# An antibody Fv against an archaeal DUF1922 protein

Our target is a small DUF1922 domain-containing protein from a Nitrososphaeria archaeon. The site is a surface of short strands and loops, flanked by a helix, with exposed backbone and a mix of hydrophobic and charged side chains.

Target sequence: MRKRVYKVVLCKNCGHIQITYAENSYQCFRCGTIMELESSKIIFRTLDLKKAKEKLIDLKSIKQPEFKKLSGR

Starting antibody Fv: VH: EVQLVESGGGLVQPGGSLRLSCAASGFTISDYIIHWVRQAPGQGLEWVAYISVRSGRTSYADSVKGRFTISADTSKNTAYLQMNSLRAEDTAVYYCARVEPDEFGLTNEGGLTYWGQGTLVTVSS VL: DIQMTQSPSSLSASVGDRVTITCRASQSVSDLFAWYQQKPGKAPKLLIYSIDDLASGVPSRFSGSRSGTDFTLTISSLQPEDFATYYCQQFSSSSQTATFGQGTKVEIK

Computed backbone of the complex, before any changes:
């Protein structure tokens, strides 16, 4: 039974963020550079693909500024 | 439906030039990596080149480096292979191919999922 | 550079046979490694990517494995539609290129 470690990685060549479960090399989907995993920046790792997708979405999204509403003041 | 259609093959003399086209439909090529792969009659597959269409990054097999140029025109949703200084050993069916898209980058990592039908280039006197 | 030696170059087999095809790399290679099937007059079809992952719609009788620099495609019970030529392929981060094996033709006995 083979477990996948999902990694959210940043491409050193172009800055693209994607998910891979590769153990040594992956291809950046944006720039096409074939990256050694040790040379890339691993931002997040998990055994749960859903968590990896959630993390990637958060990193790519421009979140609306959390409004610091002045409550009752 | 994703489709890739190659065109521009034909008969050409040694030392000549030819430009192949890879017309894409069902997707926007600027979001993908496009490959060319060739197969000489009765022979195996040989990888030729790739382009990341968005970034313009390219890579070539040693056998074609300096003679072939891969490019793309996003307004025509088409990739190209410009072949110069053609030799008899360049005689082949030329395929274009695409990796599987995934907004997360996961699916079929590096695998060529979609292929065109191929176009024949014959380099002969 | 990395050479991929695929063996055997051809084999004859019967429906129901277990078939094993091997690619040997001349040096350590990445896990960007794939297997393709090609039938006469057709473009190749992706079977396996990342060494052992089945592409969408590929039957479970196909499997991939690795031992060191030896990569294996196995068909557990050959079917009539499996008579074809099979190719391995890998990418290299050092050269930024891909390389195919020479191919294995699987013929009906």
């Amino acid at each position: 039974m083979r477990k996948r470690v999902y990694k959210v990685v940043l491409c050193k060549n172009c800055g693209h963020i994607q998910i891979t479960y590769a153990e040594n090399s992956y291809q950046c989907f944006r720039c096409g550079t074939i990256m050694e995993l040790e040379s890339s920046k691993i931002i997040f790792r998990t055994l749960d693909l859903k968590k990896a997708k959630e993390k990637l979405i958060d990193l790519k999204s421009i979140k609306q500024p959390e409004f610091k509403k002045l409550s009752g003041r | 439906e994703v489709q890739l259609v190659e065109s521009g093959g034909g008969l050409v003399q040694p030392g000549g030039s030819l430009r192949l086209s890879c017309a894409a439909s069902g997707f926007t090529i600027s979001d993908y990596i496009i490959h060319w792969v060739r197969q000489a009659p009765g022979q195996g597959l040989e990888w030729v080149a790739y382009i990341s269409v968005r970034s313009g990054r390219t890579s070539y097999a040693d056998s074609v480096k300096g003679r072939f140029t891969i490019s793309a025109d996003t307004s025509k949703n088409t990739a190209y292979l410009q072949m110069n200084s053609l030799r008899a050993e360049d005689t082949a069916v030329y395929y274009c191919a695409r990796v599987e898209p995934d907004e997360f980058g996961l699916t079929n990592e590096g695998g060529l999922t979609y292929w065109g039908q191929g176009t024949l280039v014959t380099v002969s006197s | 550079d990395i050479q991929m030696t695929q063996s055997p170059s051809s084999l004859s087999a019967s429906v129901g046979d277990r078939v094993t095809i091997t690619c040997r790399a001349s040096q350590s290679v990445s896990d960007l490694f794939a297997w393709y099937q090609q039938k006469p007059g057709k473009a190749p079809k992706l079977l396996i990517y990342s060494i052992d992952d089945l592409a969408s719609g590929v039957p479970s009788r196909f499997s991939g494995s690795r031992s060191g620099t030896d990569f294996t495609l196995t068909i557990s019970s050959l079917q009539p539609e499996d008579f074809a030529t099979y190719y391995c392929q890998q990418f290299s981060s050092s050269s930024q290129t891909a390389t195919f094996g020479q191919g294995t033709k699987v013929e009906i006995k």

Binder residues are marked HC for heavy chain or LC for light chain, and unmarked residues are the target's. Numbering runs sequentially along each chain. Every structure and every effect on the interface is a computational prediction, with nothing measured. At each step we mutate the best design so far, the template, and compare the result against it.

## 1. HC Arg54 to Asp, HC Pro101 to Leu

We begin with HC Arg54, which lies against the similarly charged Arg30, and HC Pro101, which rests on Phe29. The rank hardly moves, so the template stays. HC Asp54 forms a salt bridge with Arg30 and HC Leu101 still meets Phe29, but HC Phe104 loses its hold on Ile19. Gain and loss may cancel.

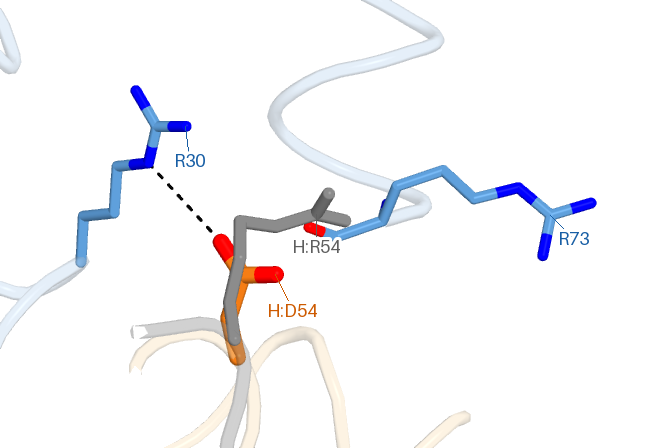
HC Arg54 to Asp near Arg30 and Arg73, with the old side chain gray, the new one orange and target residues blue. The close-ups each come from a single predicted structure, whose polar contacts are dashed; some don't hold up in repeat predictions, and the text doesn't count them.

## 2. HC Ser55 to Gly, LC Leu32 to Pro

HC Ser55 touches Cys31, while LC Leu32 nestles against Ser25, Tyr26 and Ile34. Predicted binding is far weaker, and we discard the pair. The antibody cannot be placed reliably. Proline may distort its loop, or glycine may loosen the other.

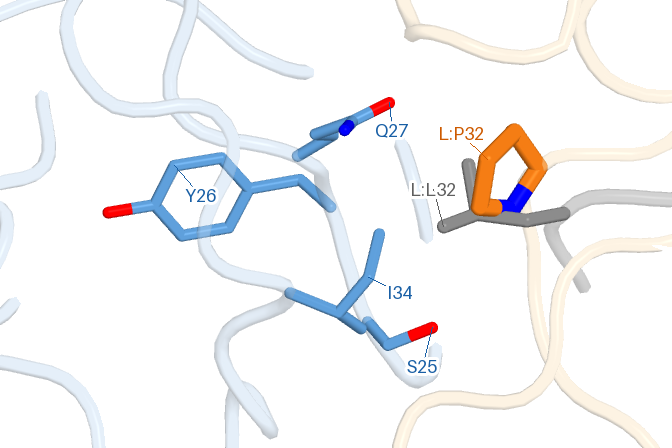
LC Leu32 to Pro, with Ser25, Tyr26, Gln27 and Ile34.

## 3. HC Leu106 to Phe

This leucine, in the third heavy-chain loop, reaches Tyr6, Ile19, Thr20, Tyr21 and Leu49. The mutant ties with the template and is set aside. Its ring meets only Ile19, so the leucine's wider spread of contacts seems dispensable.

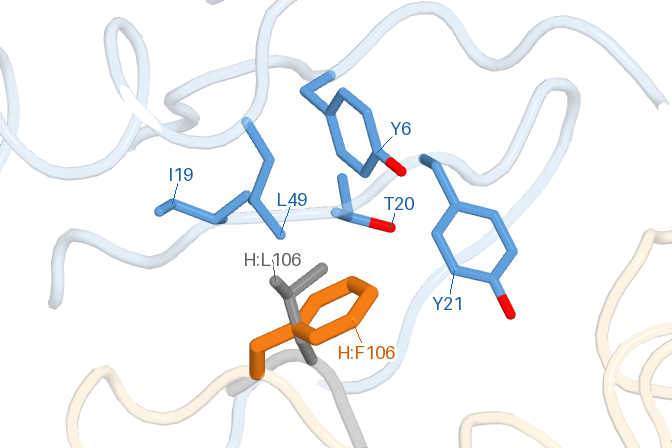
HC Leu106 to Phe, among Tyr6, Ile19, Thr20, Tyr21 and Leu49.

## 4. HC Tyr32 to Asn, HC Arg57 to Tyr

Here HC Tyr32 leans on Phe29, and HC Arg57 hydrogen-bonds to Thr33. Predicted binding is essentially unchanged, as is our template. The asparagine makes no lasting contact, and the new tyrosine only grazes Cys31 and Thr33. Perhaps neither original contact matters much, or a new bond from HC Ser55 to the Cys31 backbone compensates.

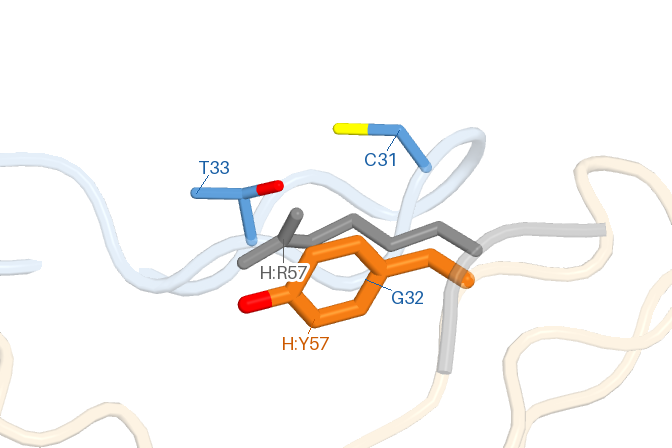
HC Arg57 to Tyr, beside Cys31, Gly32 and Thr33.

## 5. HC Ser52 to Tyr

This serine sits against Cys31 and hydrogen-bonds to the Arg30 backbone. With tyrosine, the design ranks far worse and is dropped. No dependable complex emerges, probably because a large ring has no room so close to the target's loop.

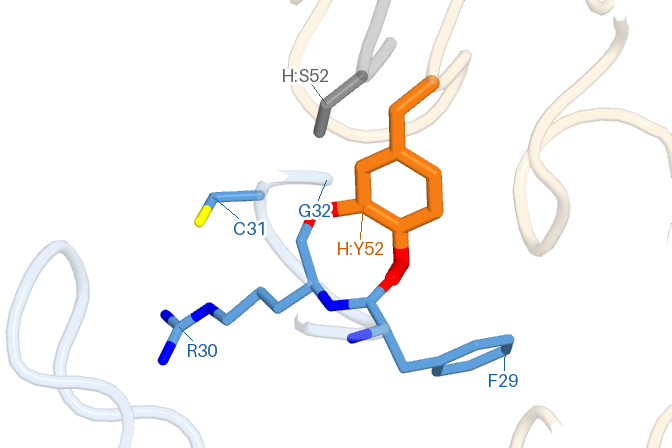
HC Ser52 to Tyr, at the loop of Phe29, Arg30, Cys31 and Gly32.

## 6. LC Phe91 to Tyr, LC Gln96 to Asn

Both residues touch Ile34, and the glutamine also hydrogen-bonds to its backbone. We get about the same rank and keep the template. The tyrosine still meets Ile34 and the shorter amide still makes the bond, so the important chemistry appears preserved.

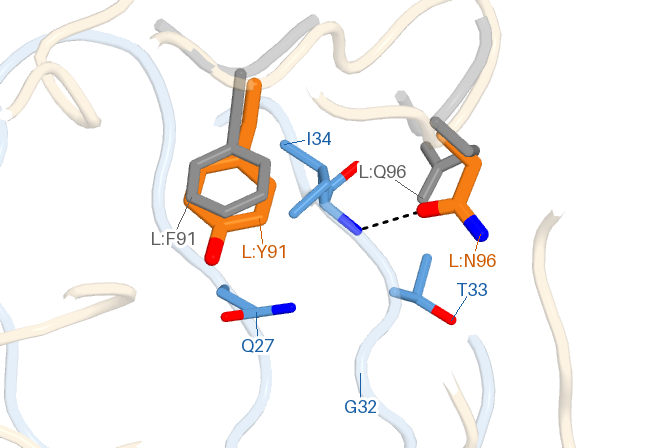
LC Phe91 to Tyr and LC Gln96 to Asn, with Gln27, Gly32, Thr33 and Ile34.

## 7. LC Ser50 to Met

In the second light-chain loop, this serine contacts Tyr21. Predicted binding is stronger, and the mutant becomes our template. Methionine reaches both Tyr21 and Ala22. Its long, flexible, nonpolar side chain probably covers a patch that serine leaves partly open.

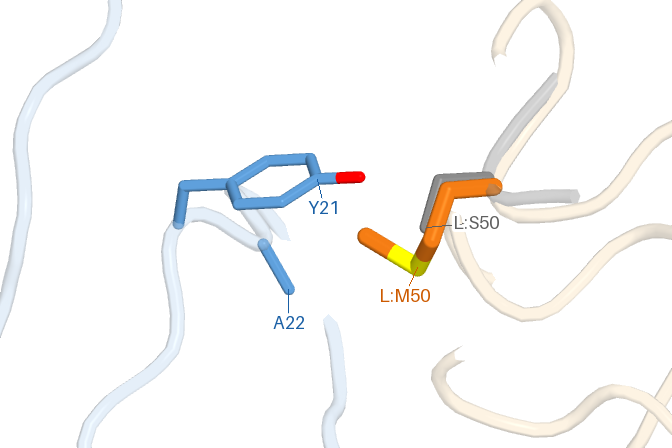
LC Ser50 to Met, next to Tyr21 and Ala22.

## 8. LC Asp31 to Leu, LC Ser93 to Asn

LC Asp31 lies along Ala22 to Asn24, hydrogen-bonding to the backbone of Glu23 and Asn24. LC Ser93 touches Ile34 and bonds to Glu36. This pair ranks far worse and goes no further. The binding mode becomes uncertain. A leucine side chain cannot accept hydrogen bonds, which is a plausible cause, though the asparagine may contribute.

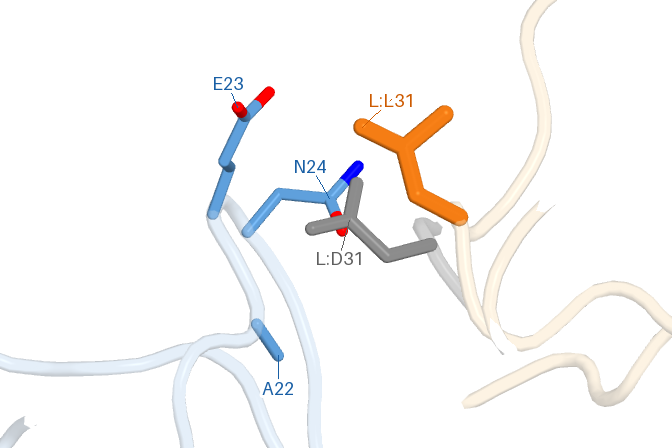
LC Asp31 to Leu, facing Ala22, Glu23 and Asn24.

## 9. HC Phe104 to Asp, LC Asp53 to Asn

HC Phe104 sits among Ile19, Lys53, Leu56 and Ile57, and forms a backbone-to-backbone bond with Ile19. LC Asp53 makes a salt bridge with Arg4 and a hydrogen bond with Tyr21. Predicted binding weakens, so the template stands. HC Asp104 finds no stable partner, while LC Asn53 hydrogen-bonds to Arg4 and Tyr21 without the charge pairing. Vacating the hydrophobic patch is probably costly, but we cannot separate the two losses.

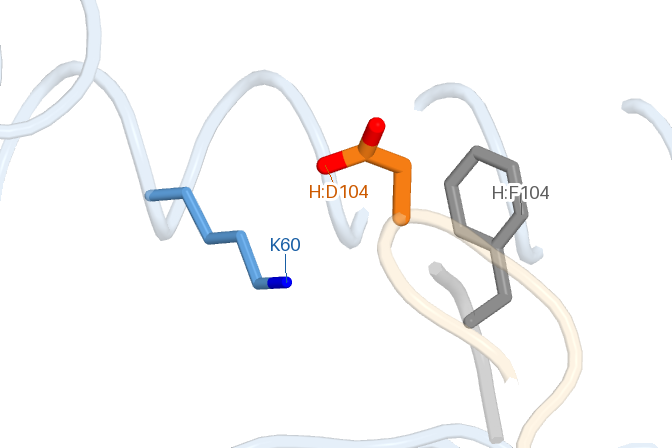
HC Phe104 to Asp near Lys60, with the old binder overlaid on the new pose.

## 10. HC Ser52 to Ile, LC Asp31 to Thr

We return to the serine beside Arg30 and Cys31, and to the aspartate that grips the backbone of Glu23 and Asn24. The design ranks far worse and is rejected. The prediction settles on no trustworthy arrangement. Branched isoleucine may crowd the target's loop, and threonine may be a poor substitute for a carboxylate.

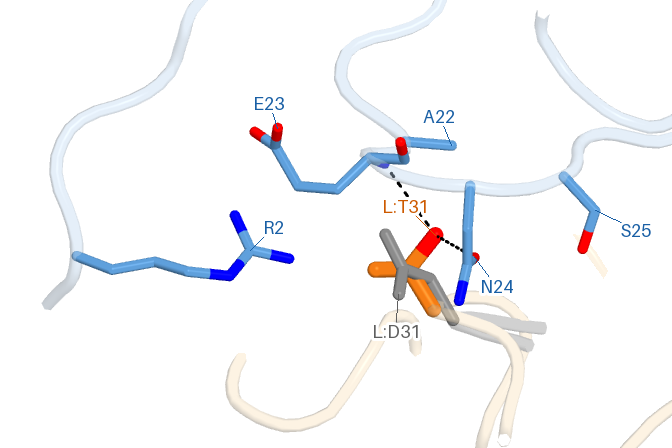
LC Asp31 to Thr, with Arg2, Ala22, Glu23, Asn24 and Ser25.

## 11. HC Pro101 to Arg

Now the proline against Phe29 changes by itself. Predicted binding holds level, and we leave the template alone. Arginine also lies against Phe29, apparently replacing one contact with an equivalent one.

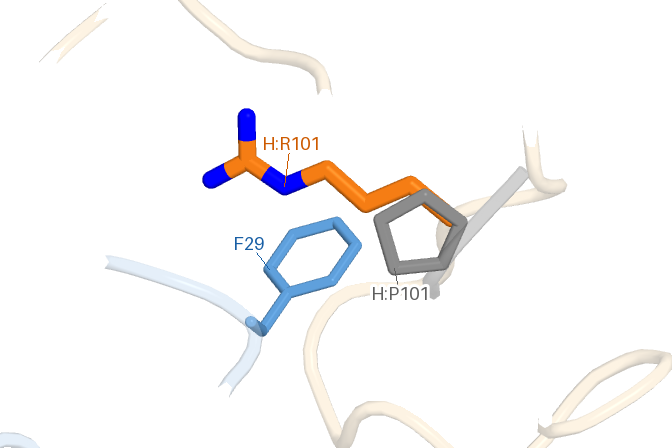
HC Pro101 to Arg, beside Phe29.

## 12. HC Ser52 to Ala, HC Arg57 to Gly

HC Ser52 touches Cys31 and bonds to the Arg30 backbone, while HC Arg57 contacts and bonds to Thr33. The pair ranks better, and we carry both forward. Alanine keeps the Cys31 contact, and glycine just brushes that residue. HC Ser55 now bonds to the Arg30 backbone, and HC Arg54 no longer presses against Arg30. Smaller residues may let the loop settle with less repulsion, though neither mutation can claim the gain alone.

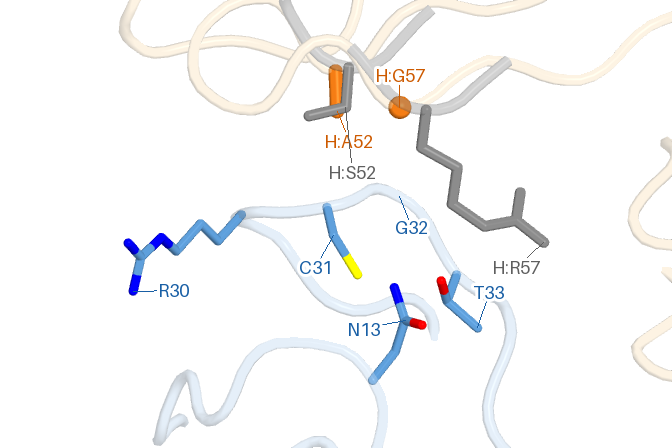
HC Ser52 to Ala and HC Arg57 to Gly, with Asn13, Arg30, Cys31, Gly32 and Thr33.

## 13. LC Met50 to Asp, LC Gln96 to Leu

LC Met50 covers Tyr21 and Ala22, with a backbone bond to Arg2. LC Gln96 touches Ile34 and bonds to its backbone. Predicted binding is much weaker, and neither mutation stays. With no credible complex to inspect, we can only suspect a mismatch: a charge on a largely nonpolar patch, or a hydrocarbon where the backbone needs a polar partner.

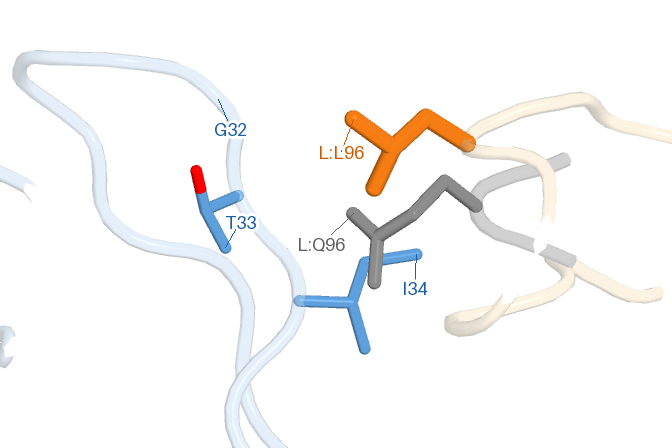
LC Gln96 to Leu, near Gly32, Thr33 and Ile34.

## 14. HC Pro101 to Arg, HC Leu106 to Phe

In this template, the proline touches Phe29 and the leucine meets Tyr6, Tyr21 and Leu49. Together the mutations rank better, giving us a new template. HC Arg101 stays on Phe29, while HC Phe106 now lies against Gln27 and Phe29. Each was neutral alone on an earlier template. Replacing proline may free the loop to reposition the ring, although the intervening mutations could also matter.

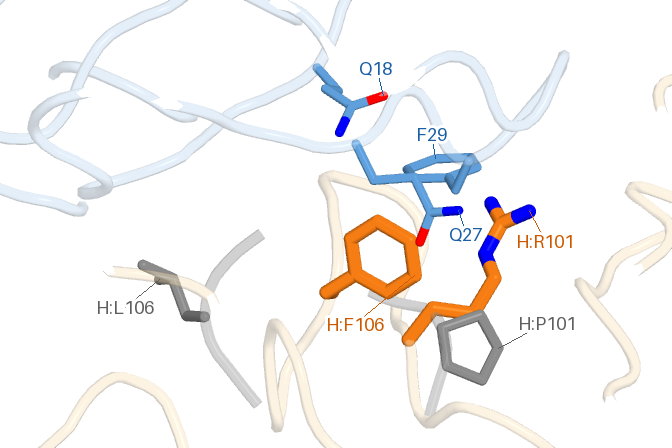
HC Leu106 to Phe and HC Pro101 to Arg, with Gln18, Gln27 and Phe29, and the old binder overlaid on the new pose.

## 15. HC Gly57 to Val, HC Arg101 to Ile

The glycine skims Cys31, and the arginine rests on Phe29. This version ranks worse, so we pass over it. Both new side chains contact those same partners, but HC Ser55 loses its bond to the Arg30 backbone, and HC Arg54 again crowds Arg30. That reversal may explain the loss.

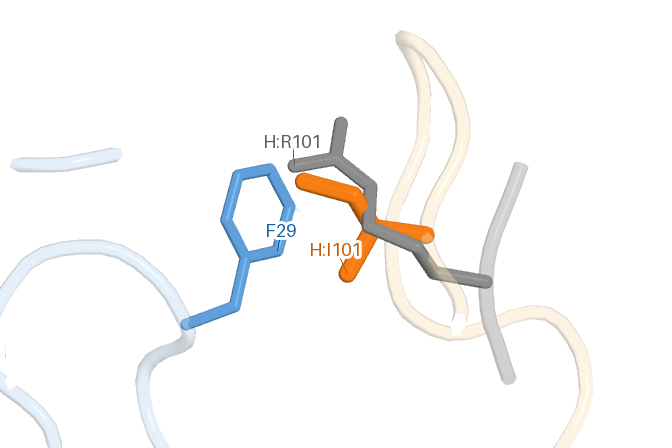
HC Arg101 to Ile, beside Phe29.

## 16. HC Phe104 to Glu, LC Met50 to Ser

The phenylalanine bridges Ile19 and the helix, while the methionine covers Tyr21 and Ala22. Predicted binding is weaker, and we keep both originals. Glutamate reaches Lys53 and Leu56 but loses Ile19 and Ile57. Serine hydrogen-bonds to Tyr21 but gives up Ala22. Polar groups seem a poor trade for this hydrophobic coverage.

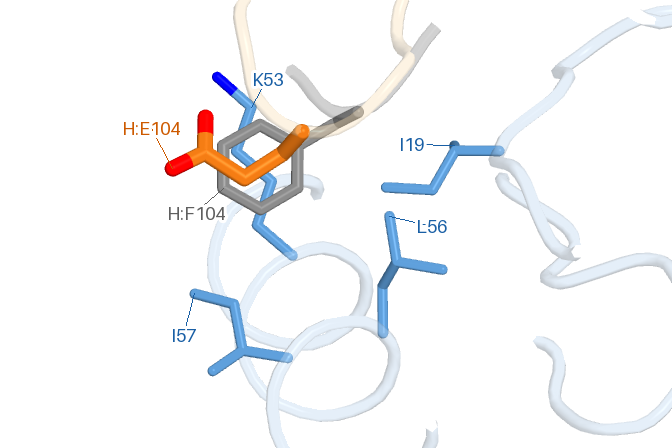
HC Phe104 to Glu, among Ile19, Lys53, Leu56 and Ile57.

## 17. HC Gly57 to Val, HC Gly105 to Phe

Both glycines make only glancing contact, HC Gly57 with Cys31 and HC Gly105 with Gln18, Ile19 and Phe29. The design ranks worse and is not adopted. Yet valine meets Cys31, and phenylalanine meets Ile19 and Leu49, so the contacts do not explain the result. The loops may need glycine's flexibility.

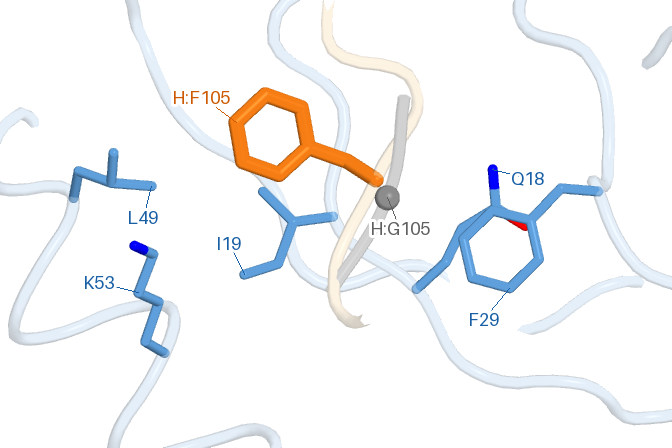
HC Gly105 to Phe, with Gln18, Ile19, Phe29, Leu49 and Lys53.

## What this target wants

The best design comes from step 14. It ranks far better than the start and has a confidently predicted interface. It carries LC Ser50 to Met, HC Ser52 to Ala, HC Arg57 to Gly, HC Pro101 to Arg and HC Leu106 to Phe.

Final Fv: VH: EVQLVESGGGLVQPGGSLRLSCAASGFTISDYIIHWVRQAPGQGLEWVAYIAVRSGGTSYADSVKGRFTISADTSKNTAYLQMNSLRAEDTAVYYCARVERDEFGFTNEGGLTYWGQGTLVTVSS VL: DIQMTQSPSSLSASVGDRVTITCRASQSVSDLFAWYQQKPGKAPKLLIYMIDDLASGVPSRFSGSRSGTDFTLTISSLQPEDFATYYCQQFSSSSQTATFGQGTKVEIK

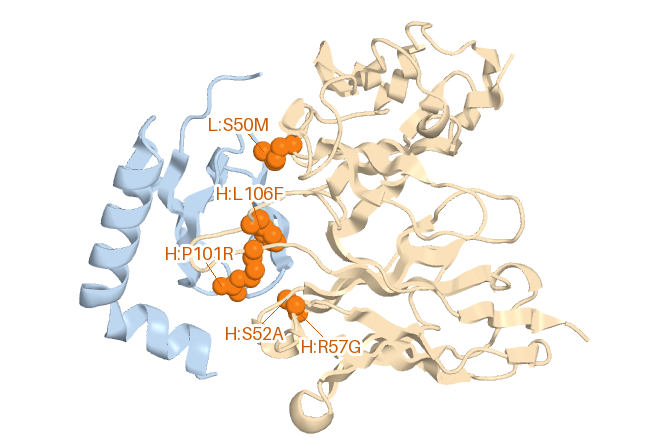
The whole final complex, with the target pale blue, the binder pale orange and side chains that differ from the start as orange spheres.

The predictions favor hydrophobic cover in three places: HC Phe104 between Ile19 and the helix, LC Met50 over Tyr21 and Ala22, and HC Phe106 alongside HC Arg101 at Phe29. Near Arg30 and Cys31, they favor small residues, with HC Ala52 and HC Gly57 leaving HC Ser55 to bond to the backbone.

The favored designs also keep their polar partners: LC Asp31 for the backbone of Glu23 and Asn24, an amide at LC 96 for the Ile34 backbone, and LC Ser93 for Glu36. LC Asp52 and LC Asp53 pair with Arg2 and Arg4.

The clearest thing to avoid is bulk at HC 52. Evidence from paired mutations also argues against acids at HC 104 or LC 50, proline at LC 32, replacing LC Asp31, and enlarging the glycines at HC 57 and HC 105.